The target is a four-helix bundle copper-binding protein from Subtercola vilae.

Target sequence: MNVESLLSIVLSVEIVNAREALWAQLSECIDACAIASEAATDCADECVRFDCDAGSRSVFLLTLDCMAICDAVATSLQHFTGAYPDVTRAIVTGCRSVVETCVWAGLNAHRPGAGHLFWIASCARVERACSKLLQALDTRFEST

Starting binder sequence: MKLSKEEFKKKLKNALKKRRKNRGGGPDDEIDEQDEQIAEKIIEYMEDAKNEEEQDQIELIMEEFLA

A model of the two together, with the target as the first chain:
Amino acid sequence: MNVESLLSIVLSVEIVNAREALWAQLSECIDACAIASEAATDCADECVRFDCDAGSRSVFLLTLDCMAICDAVATSLQHFTGAYPDVTRAIVTGCRSVVETCVWAGLNAHRPGAGHLFWIASCARVERACSKLLQALDTRFEST
Amino acid sequence: MKLSKEEFKKKLKNALKKRRKNRGGGPDDEIDEQDEQIAEKIIEYMEDAKNEEEQDQIELIMEEFLA
């Protein structure tokens, strides 16, 4: 095996590793979004049952946005082909903005309870997953 | 294992330091002020936490969002 053959093998491994990284980030984002959507649904249901105050009503409206964007992102990523990476980038960027706002608003509401905290933690996980997926998309597709 | 309050505050301070480093410590001090406000809220939640489940979720928020 000569030096040229070794370089070809190393480059092939690097290409496979980059593809596996994108797939891993897609899968993590799908999973995180599904969990956050379920957590948001539970928080929204609690608000309806217990007549939230004005500050909690703002958080309630954000739980609805969280459910909607996380469901849309999970669905879109399950159908990801790479044909339109700018569309994927746009929806993932929007999701990151929504869940980041949810973390801020959820923490500022200062509501006790493991369900409220779980929803905030779920949103933080989605934010991180979106950020990593955007990095992987930029690496794979060299965005414009 | 459950962290003591002192260990939690040290872990939080380290997470903020890492976050500042990753963001380059830019000229925009508003980013640092927001991080400090979030950290204050996280500390308040940990002080008010009523059980181990709430403490675990607060640690997870810190790990996922700040670290």

All structures and binding effects here, however plausible, are computed predictions rather than measurements.

Would I38Q/E63Q help or hurt the interaction with the target?

Prediction: Hurt, and badly. In the starting binder, Ile38 in helix 2 packs against the target's Trp104, and Glu63 in helix 3 makes a backbone hydrogen bond with the target's Arg128. The variant cannot be placed reliably. Polar glutamine may be a poor partner for the tryptophan ring, though either edit could be responsible.

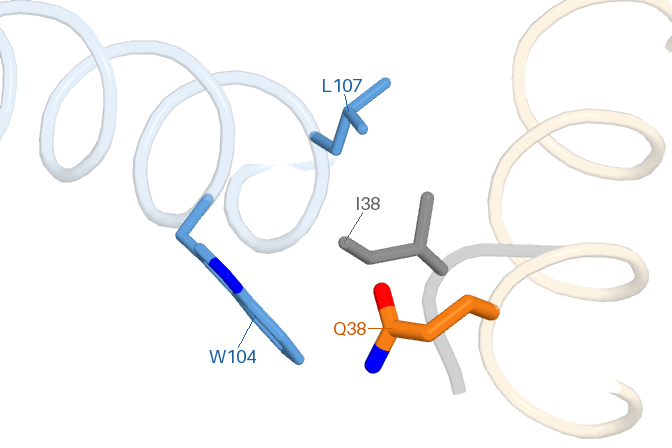
I38Q near the target's Trp104 and Leu107, overlaid on the earlier pose, with the old side chain gray, the new one orange and target residues blue. Only one of the repeated predictions is pictured each time, with dashes for its possible hydrogen bonds; the description keeps to bonds found in a majority of the models.

What is the expected binding outcome of K41A/I61P?

Prediction: Probably much diminished binding, with no dependable pose. The binder's Lys41 rests on the target's Asn108, and its Ile61 on the target's Ile120 and Ala121. Alanine lacks lysine's reach, and proline probably distorts helix 3.

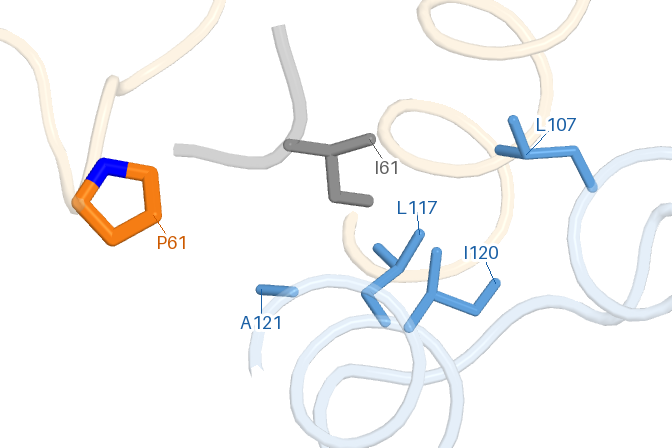
I61P overlaid on the earlier pose, near the target's Ile120 and Ala121.

True or false: E44N/Y45Q is expected to bind less tightly than the best design so far.

Prediction: True, it binds less tightly. The binder's Glu44 only grazes the target's His110. Its Tyr45 hydrogen-bonds to the target backbone at Gly106, Leu107, His110 and Arg111, and packs on Leu107, His110 and Leu117. The variant's placement is uncertain, so neither edit can be singled out.

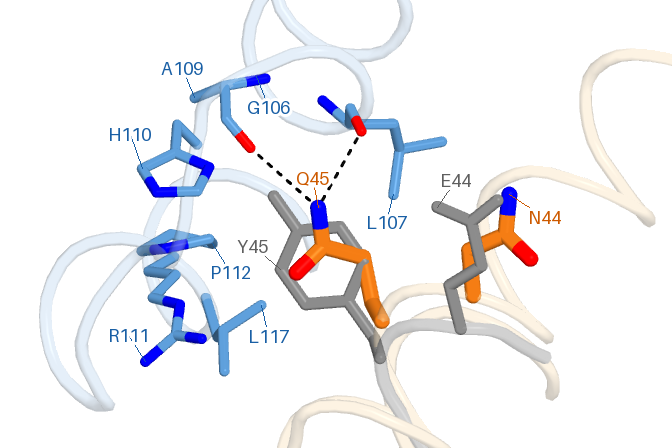
E44N/Y45Q near the target's Leu107, His110 and Arg111.

Good or bad for binding: E54D/Q57S?

Prediction: Very bad, and no clear pose emerges. In binder helix 3, Glu54 hydrogen-bonds to the backbone of the target's Gly113 and packs on Gly113, Ala114 and Leu117, while Gln57 lies against the target's Leu117 and Phe118. Aspartate may fall short of the backbone, and both new residues are weaker helix formers.

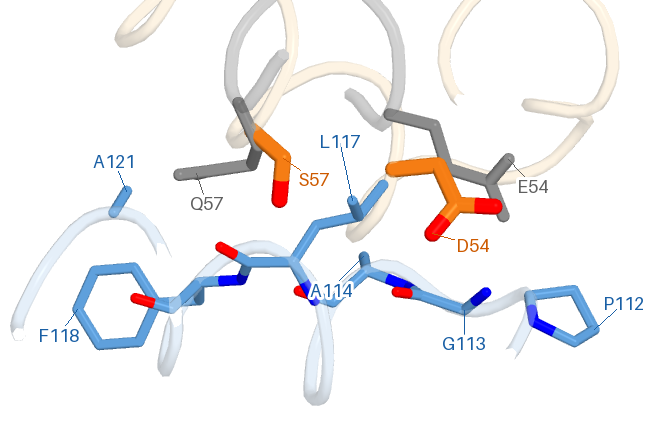
E54D/Q57S overlaid on the earlier pose, near the target's Gly113, Leu117 and Phe118.

Rank E54F/A67S against the best design so far: which is expected to bind more strongly?

Prediction: The best design so far, by a wide margin. The variant finds no convincing position. Phenylalanine cannot reproduce the side-chain hydrogen bonding available to the binder's Glu54 beside the target's Gly113. The binder's terminal Ala67 bonds to the target's Arg128 through backbone, which serine might preserve, so suspicion falls more on position 54.

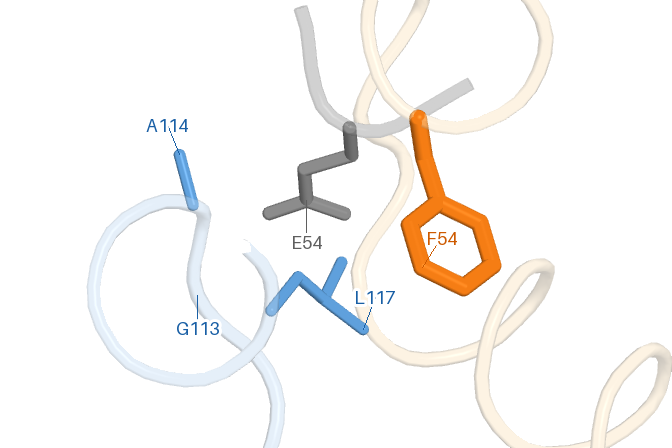
E54F overlaid on the earlier pose, near the target's Gly113, Ala114 and Leu117.

Is E53N/F65S a favourable change for binding?

Prediction: No, strongly unfavourable, leaving the pose unresolved. The binder's Glu53 touches the target's Ala114, and its Phe65 covers the target's Glu100, Val103 and Ala124. Replacing that ring with a small polar serine plausibly leaves the patch uncovered. The starting binder remains the best design so far.

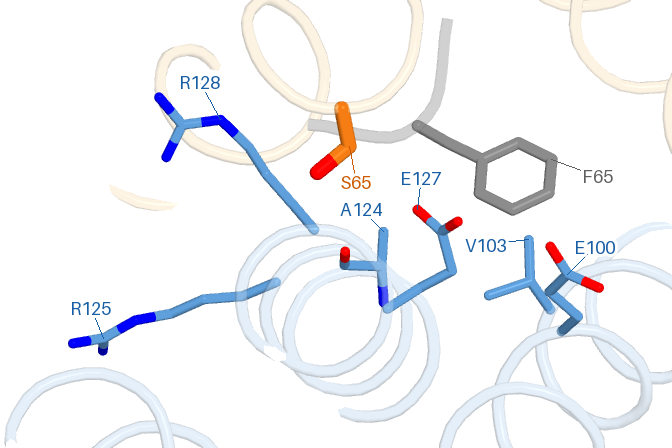
F65S near the target's Glu100, Val103 and Ala124.

Would Y45N help or hurt the interaction?

Prediction: Help, and the edit is kept. The binder's Asn45 retains only the backbone hydrogen bond and packing with the target's Leu107. Nearby, the binder's Lys41 gains packing on the target's Trp104 and Leu107 and a hydrogen bond to Asn108, while binder residues Gln34, Glu63 and Phe65 lose contacts. A compact amide may let helix 2 settle better than tyrosine or the longer glutamine does.

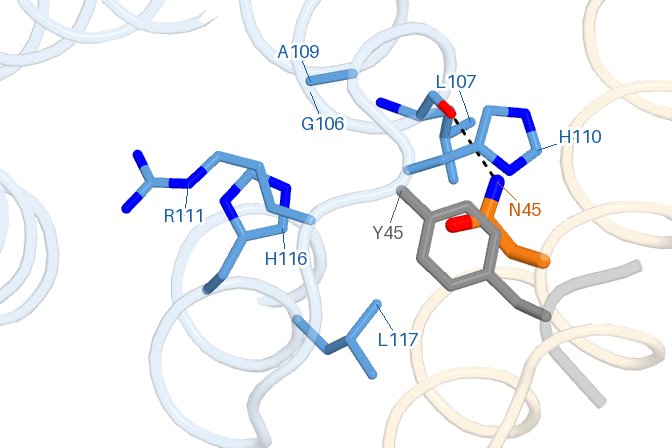
Y45N near the target's Leu107 and His110.

What is the expected binding outcome of K41Q/E53K?

Prediction: Probably far weaker binding, and the variant has no trustworthy placement. The binder's Lys41 now spans the target's Trp104, Leu107 and Asn108, which shorter, uncharged glutamine may not manage. E53K also reverses a charge beside the target's Ala114, so the blame cannot be apportioned.

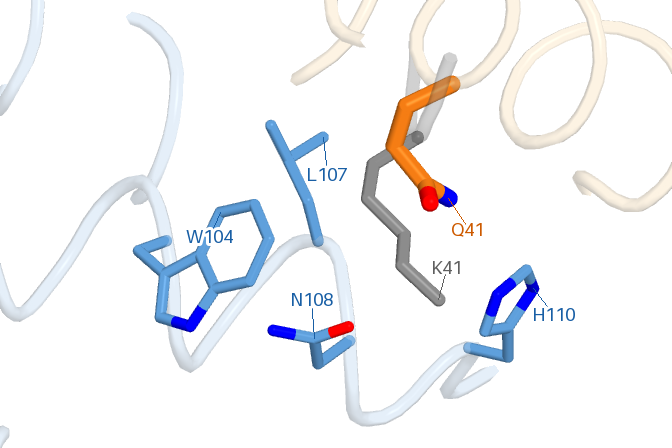
K41Q overlaid on the earlier pose, near the target's Trp104, Leu107 and Asn108.

True or false: Q57A/E64N is expected to bind less tightly than the best design so far.

Prediction: False; it binds more tightly, and both edits carry forward. The binder's Ala57 keeps contact with the target's Leu117 but gives up Phe118. Its Asn64 packs on the target's Ala124 and Arg125, as glutamate did, and adds a hydrogen bond to the backbone of Ala121. That bond may help, as may alanine's preference for helices, which the earlier serine lacks.

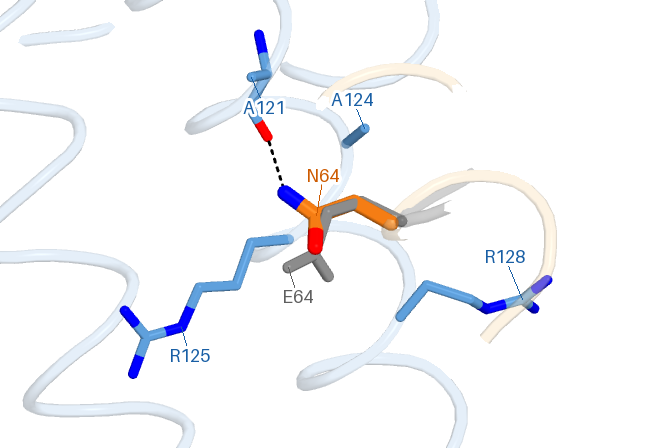
E64N near the target's Ala121, Ala124 and Arg125.

Good or bad for binding: E44D/E54Y?

Prediction: Decidedly bad, with no reliable pose. The binder's Glu44 merely brushes the target's His110, whereas its Glu54 bonds to the target's Gly113 backbone and packs on Gly113 and Leu117. A bulky ring may fit poorly there, although E44D could contribute.

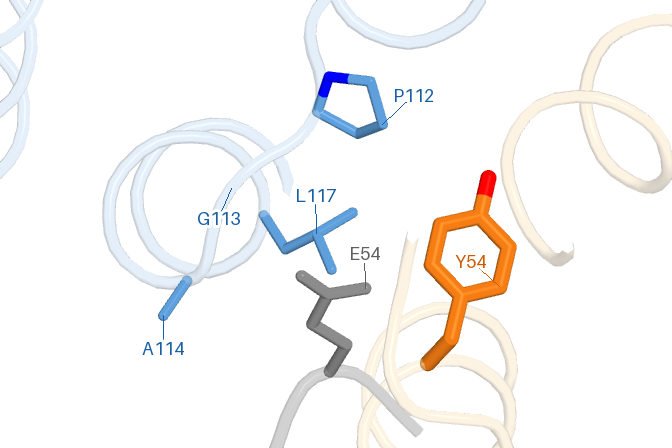
E54Y near the target's Gly113 and Leu117.

Rank D48E/E54S against the best design so far: which is expected to bind more strongly?

Prediction: The best design so far, by a long way; the variant's position is indeterminate. Lengthening the binder's Asp48 may upset its hydrogen bond to the target's His110, and serine probably cannot reach the target's Gly113 and Leu117 as Glu54 does. Smaller and larger replacements at 54 have fared badly, though always alongside another edit.

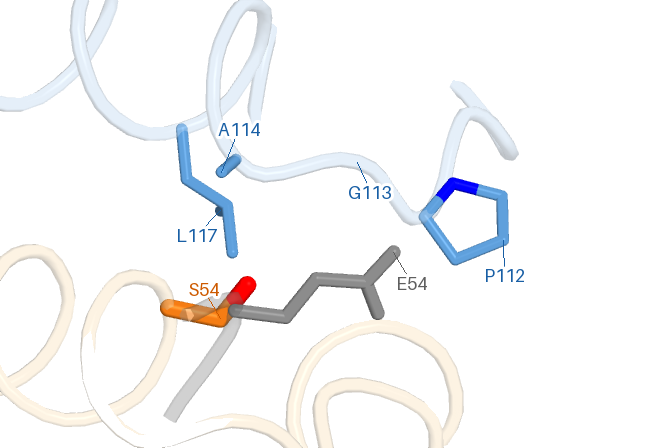
E54S near the target's Gly113 and Leu117.

Is I38M/D48L a favourable change for binding?

Prediction: Yes, favourable, and this becomes the best design so far. The binder's Met38 keeps contact with the target's Trp104 and also reaches Val103. Its Leu48 packs on the target's His110 in place of aspartate's hydrogen bond. Flexible, nonpolar side chains appear to suit these surfaces, even though the binder's Ile42 loses contact with the target's Leu107.

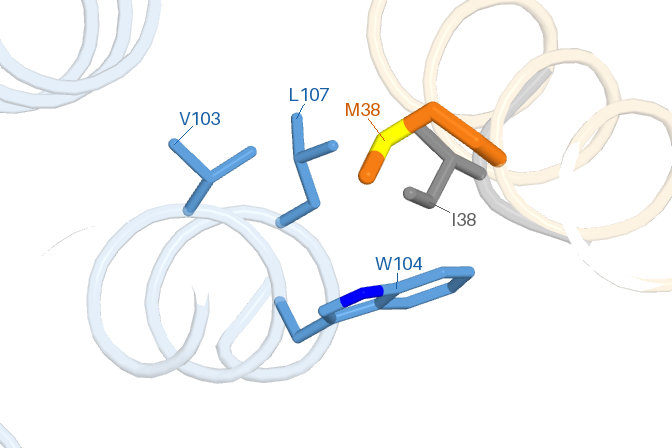
I38M near the target's Val103 and Trp104.

Would F65M help or hurt the interaction?

Prediction: Hurt. In this background the binder's Phe65 only skims the target's Ala124 and Arg128, and methionine similarly skims Val103, Leu107 and Ala124. The binder's Arg19 and Arg23 gain salt bridges to the target's Glu127, but Arg23 also nears the target's positively charged Arg96. These contacts do not clearly explain the decline.

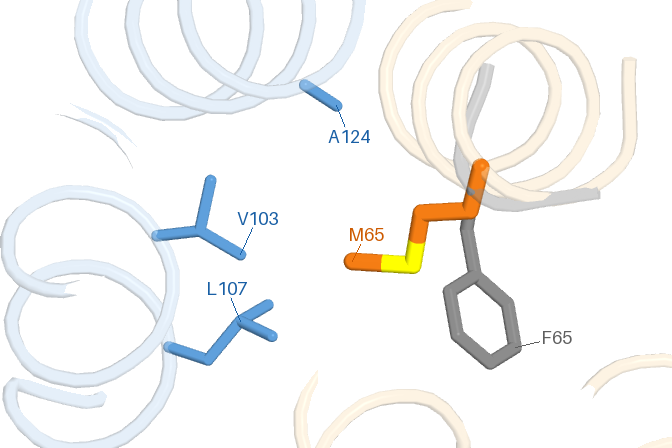
F65M near the target's Val103, Leu107 and Ala124.

What is the expected binding outcome of G25E/Q37L?

Prediction: Probably improved binding, so both edits stay. The binder's Leu37 packs on the target's Trp104 as glutamine did, offering the ring a more hydrophobic partner. Binder loop position 25 makes no steady target contact before or after. The binder's Arg19 gains salt bridges with the target's Glu100 and Glu127, while its Met38 and Ile61 lose the target's Val103 and Leu117, respectively. Either edit could drive the gain.

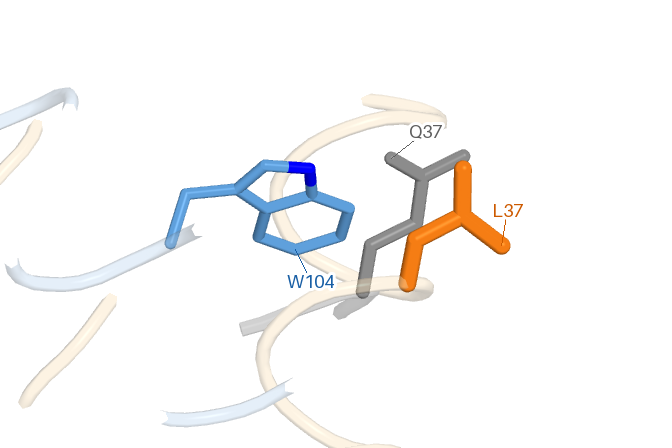
Q37L beside the target's Trp104.

True or false: Q34K/F65M is expected to bind less tightly than the best design so far.

Prediction: True, much less tightly. Binder position 34 hardly meets the target's Trp104 either way, and Met65 loosens the packing that Phe65 has on the target's Ala124. The binder's Arg19 loses its salt bridge to the target's Glu100, and its Lys50 approaches the target's like-charged Arg111. F65M is unfavourable alone in the earlier background, so it probably contributes here.

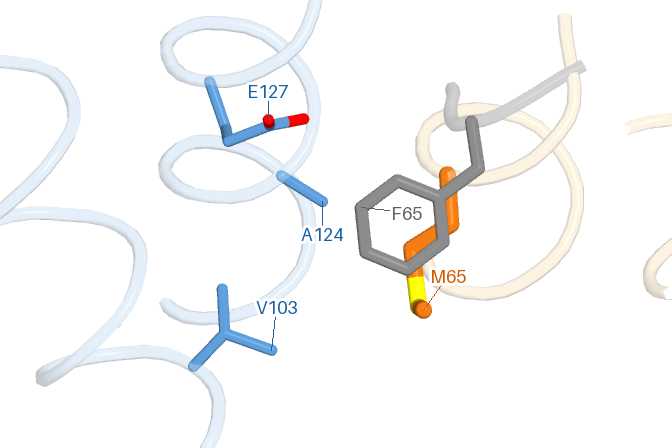
F65M near the target's Val103, Ala124 and Glu127.

Good or bad for binding: K50E/M62A?

Prediction: Very bad. The binder's Lys50, in a loop, scarcely reaches the target's Pro112, whereas Glu50 forms a salt bridge with the target's Arg111. Binder position 62 has no steady target contact with either side chain. Elsewhere, the binder's Arg23 and Met38 gain packing while Ile42, Glu54 and Ala67 lose some. Met62 may support the binder's own fold, but the contacts leave the cause open.

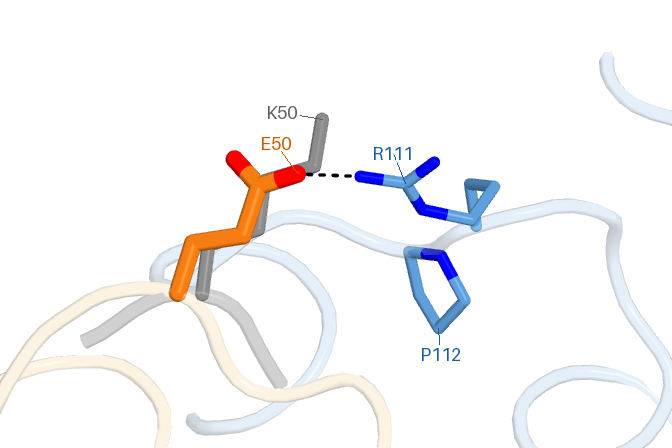
K50E near the target's Arg111 and Pro112.

Rank L37F/I61S against the best design so far: which is expected to bind more strongly?

Prediction: The best design so far, by a large margin, and the variant cannot be positioned with confidence. Phenylalanine adds bulk where the binder's Leu37 meets the target's Trp104. Serine removes the hydrophobic side chain with which the binder's Ile61 covers the target's Ile120 and Ala121, a loss that could also matter in the proline variant.

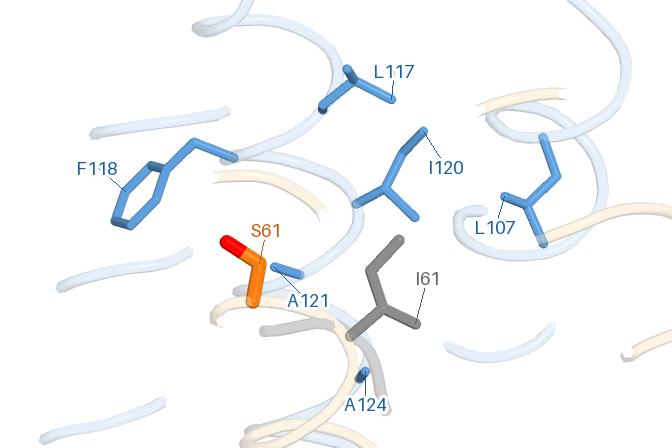
I61S overlaid on the earlier pose, near the target's Ile120 and Ala121.

Is L48F/F65W a favourable change for binding?

Prediction: No, highly unfavourable. The binder's Phe48 loses leucine's packing on the target's His110. Its Trp65 extends beyond the target's Ala124 to Glu100 and Val103, and its Met38 and Ile61 gain packing, but its Arg19 loses the salt bridges to the target's Glu100 and Glu127. The larger ring may crowd out that arginine.

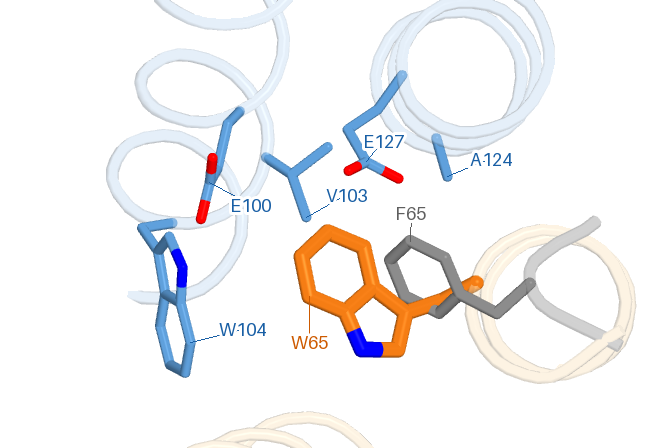
F65W near the target's Glu100, Val103, Ala124 and Glu127.

The best design overall carries G25E/Q37L/I38M/Y45N/D48L/Q57A/E64N. It is predicted to bind far better than the starting binder, with a confidently modelled interface.

Final binder sequence: MKLSKEEFKKKLKNALKKRRKNRGEGPDDEIDEQDELMAEKIIENMELAKNEEEQDAIELIMENFLA

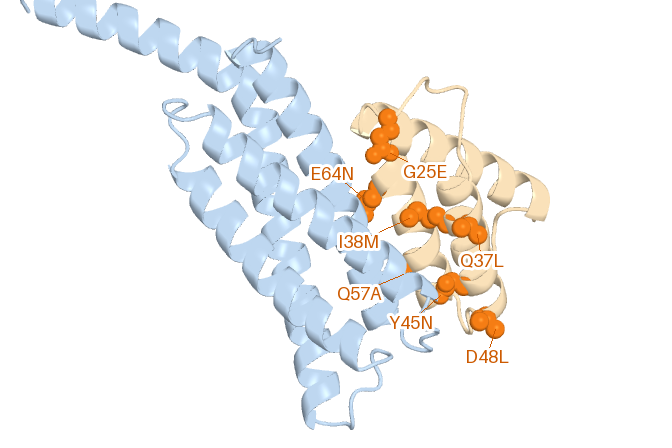
The final complex, with the target pale blue, the binder pale orange and side chains that differ from the start as orange spheres.

On binder helix 2, the predictions favor nonpolar, nonaromatic side chains: Leu37 and Met38 against the target's Trp104, Ile42 against Leu107 and Leu48 against His110. They also favor a long Lys41 reaching the target's Asn108 and a compact Asn45 bonding to the backbone of its Leu107.

On binder helix 3, they favor Glu54 by the target's Gly113, Ala114 and Leu117, and hydrophobic Ala57, Ile58, Leu60 and Ile61 along the target surface from Leu117 to Ala121. Asn64 supplies a hydrogen bond to the target's Ala121 backbone, and Phe65 rests on its Ala124. From binder helix 1, positively charged Arg19 and Arg23 pair with the target's Glu100 and Glu127.

The predictions argue against proline or serine at binder position 61, shortening Lys41, replacing Glu54 or Phe65, and adding aromatic bulk at 37 or 48. Most of this evidence comes from paired edits, with only Y45N and F65M tested alone. An extra salt bridge or broader packing does not by itself ensure better predicted binding.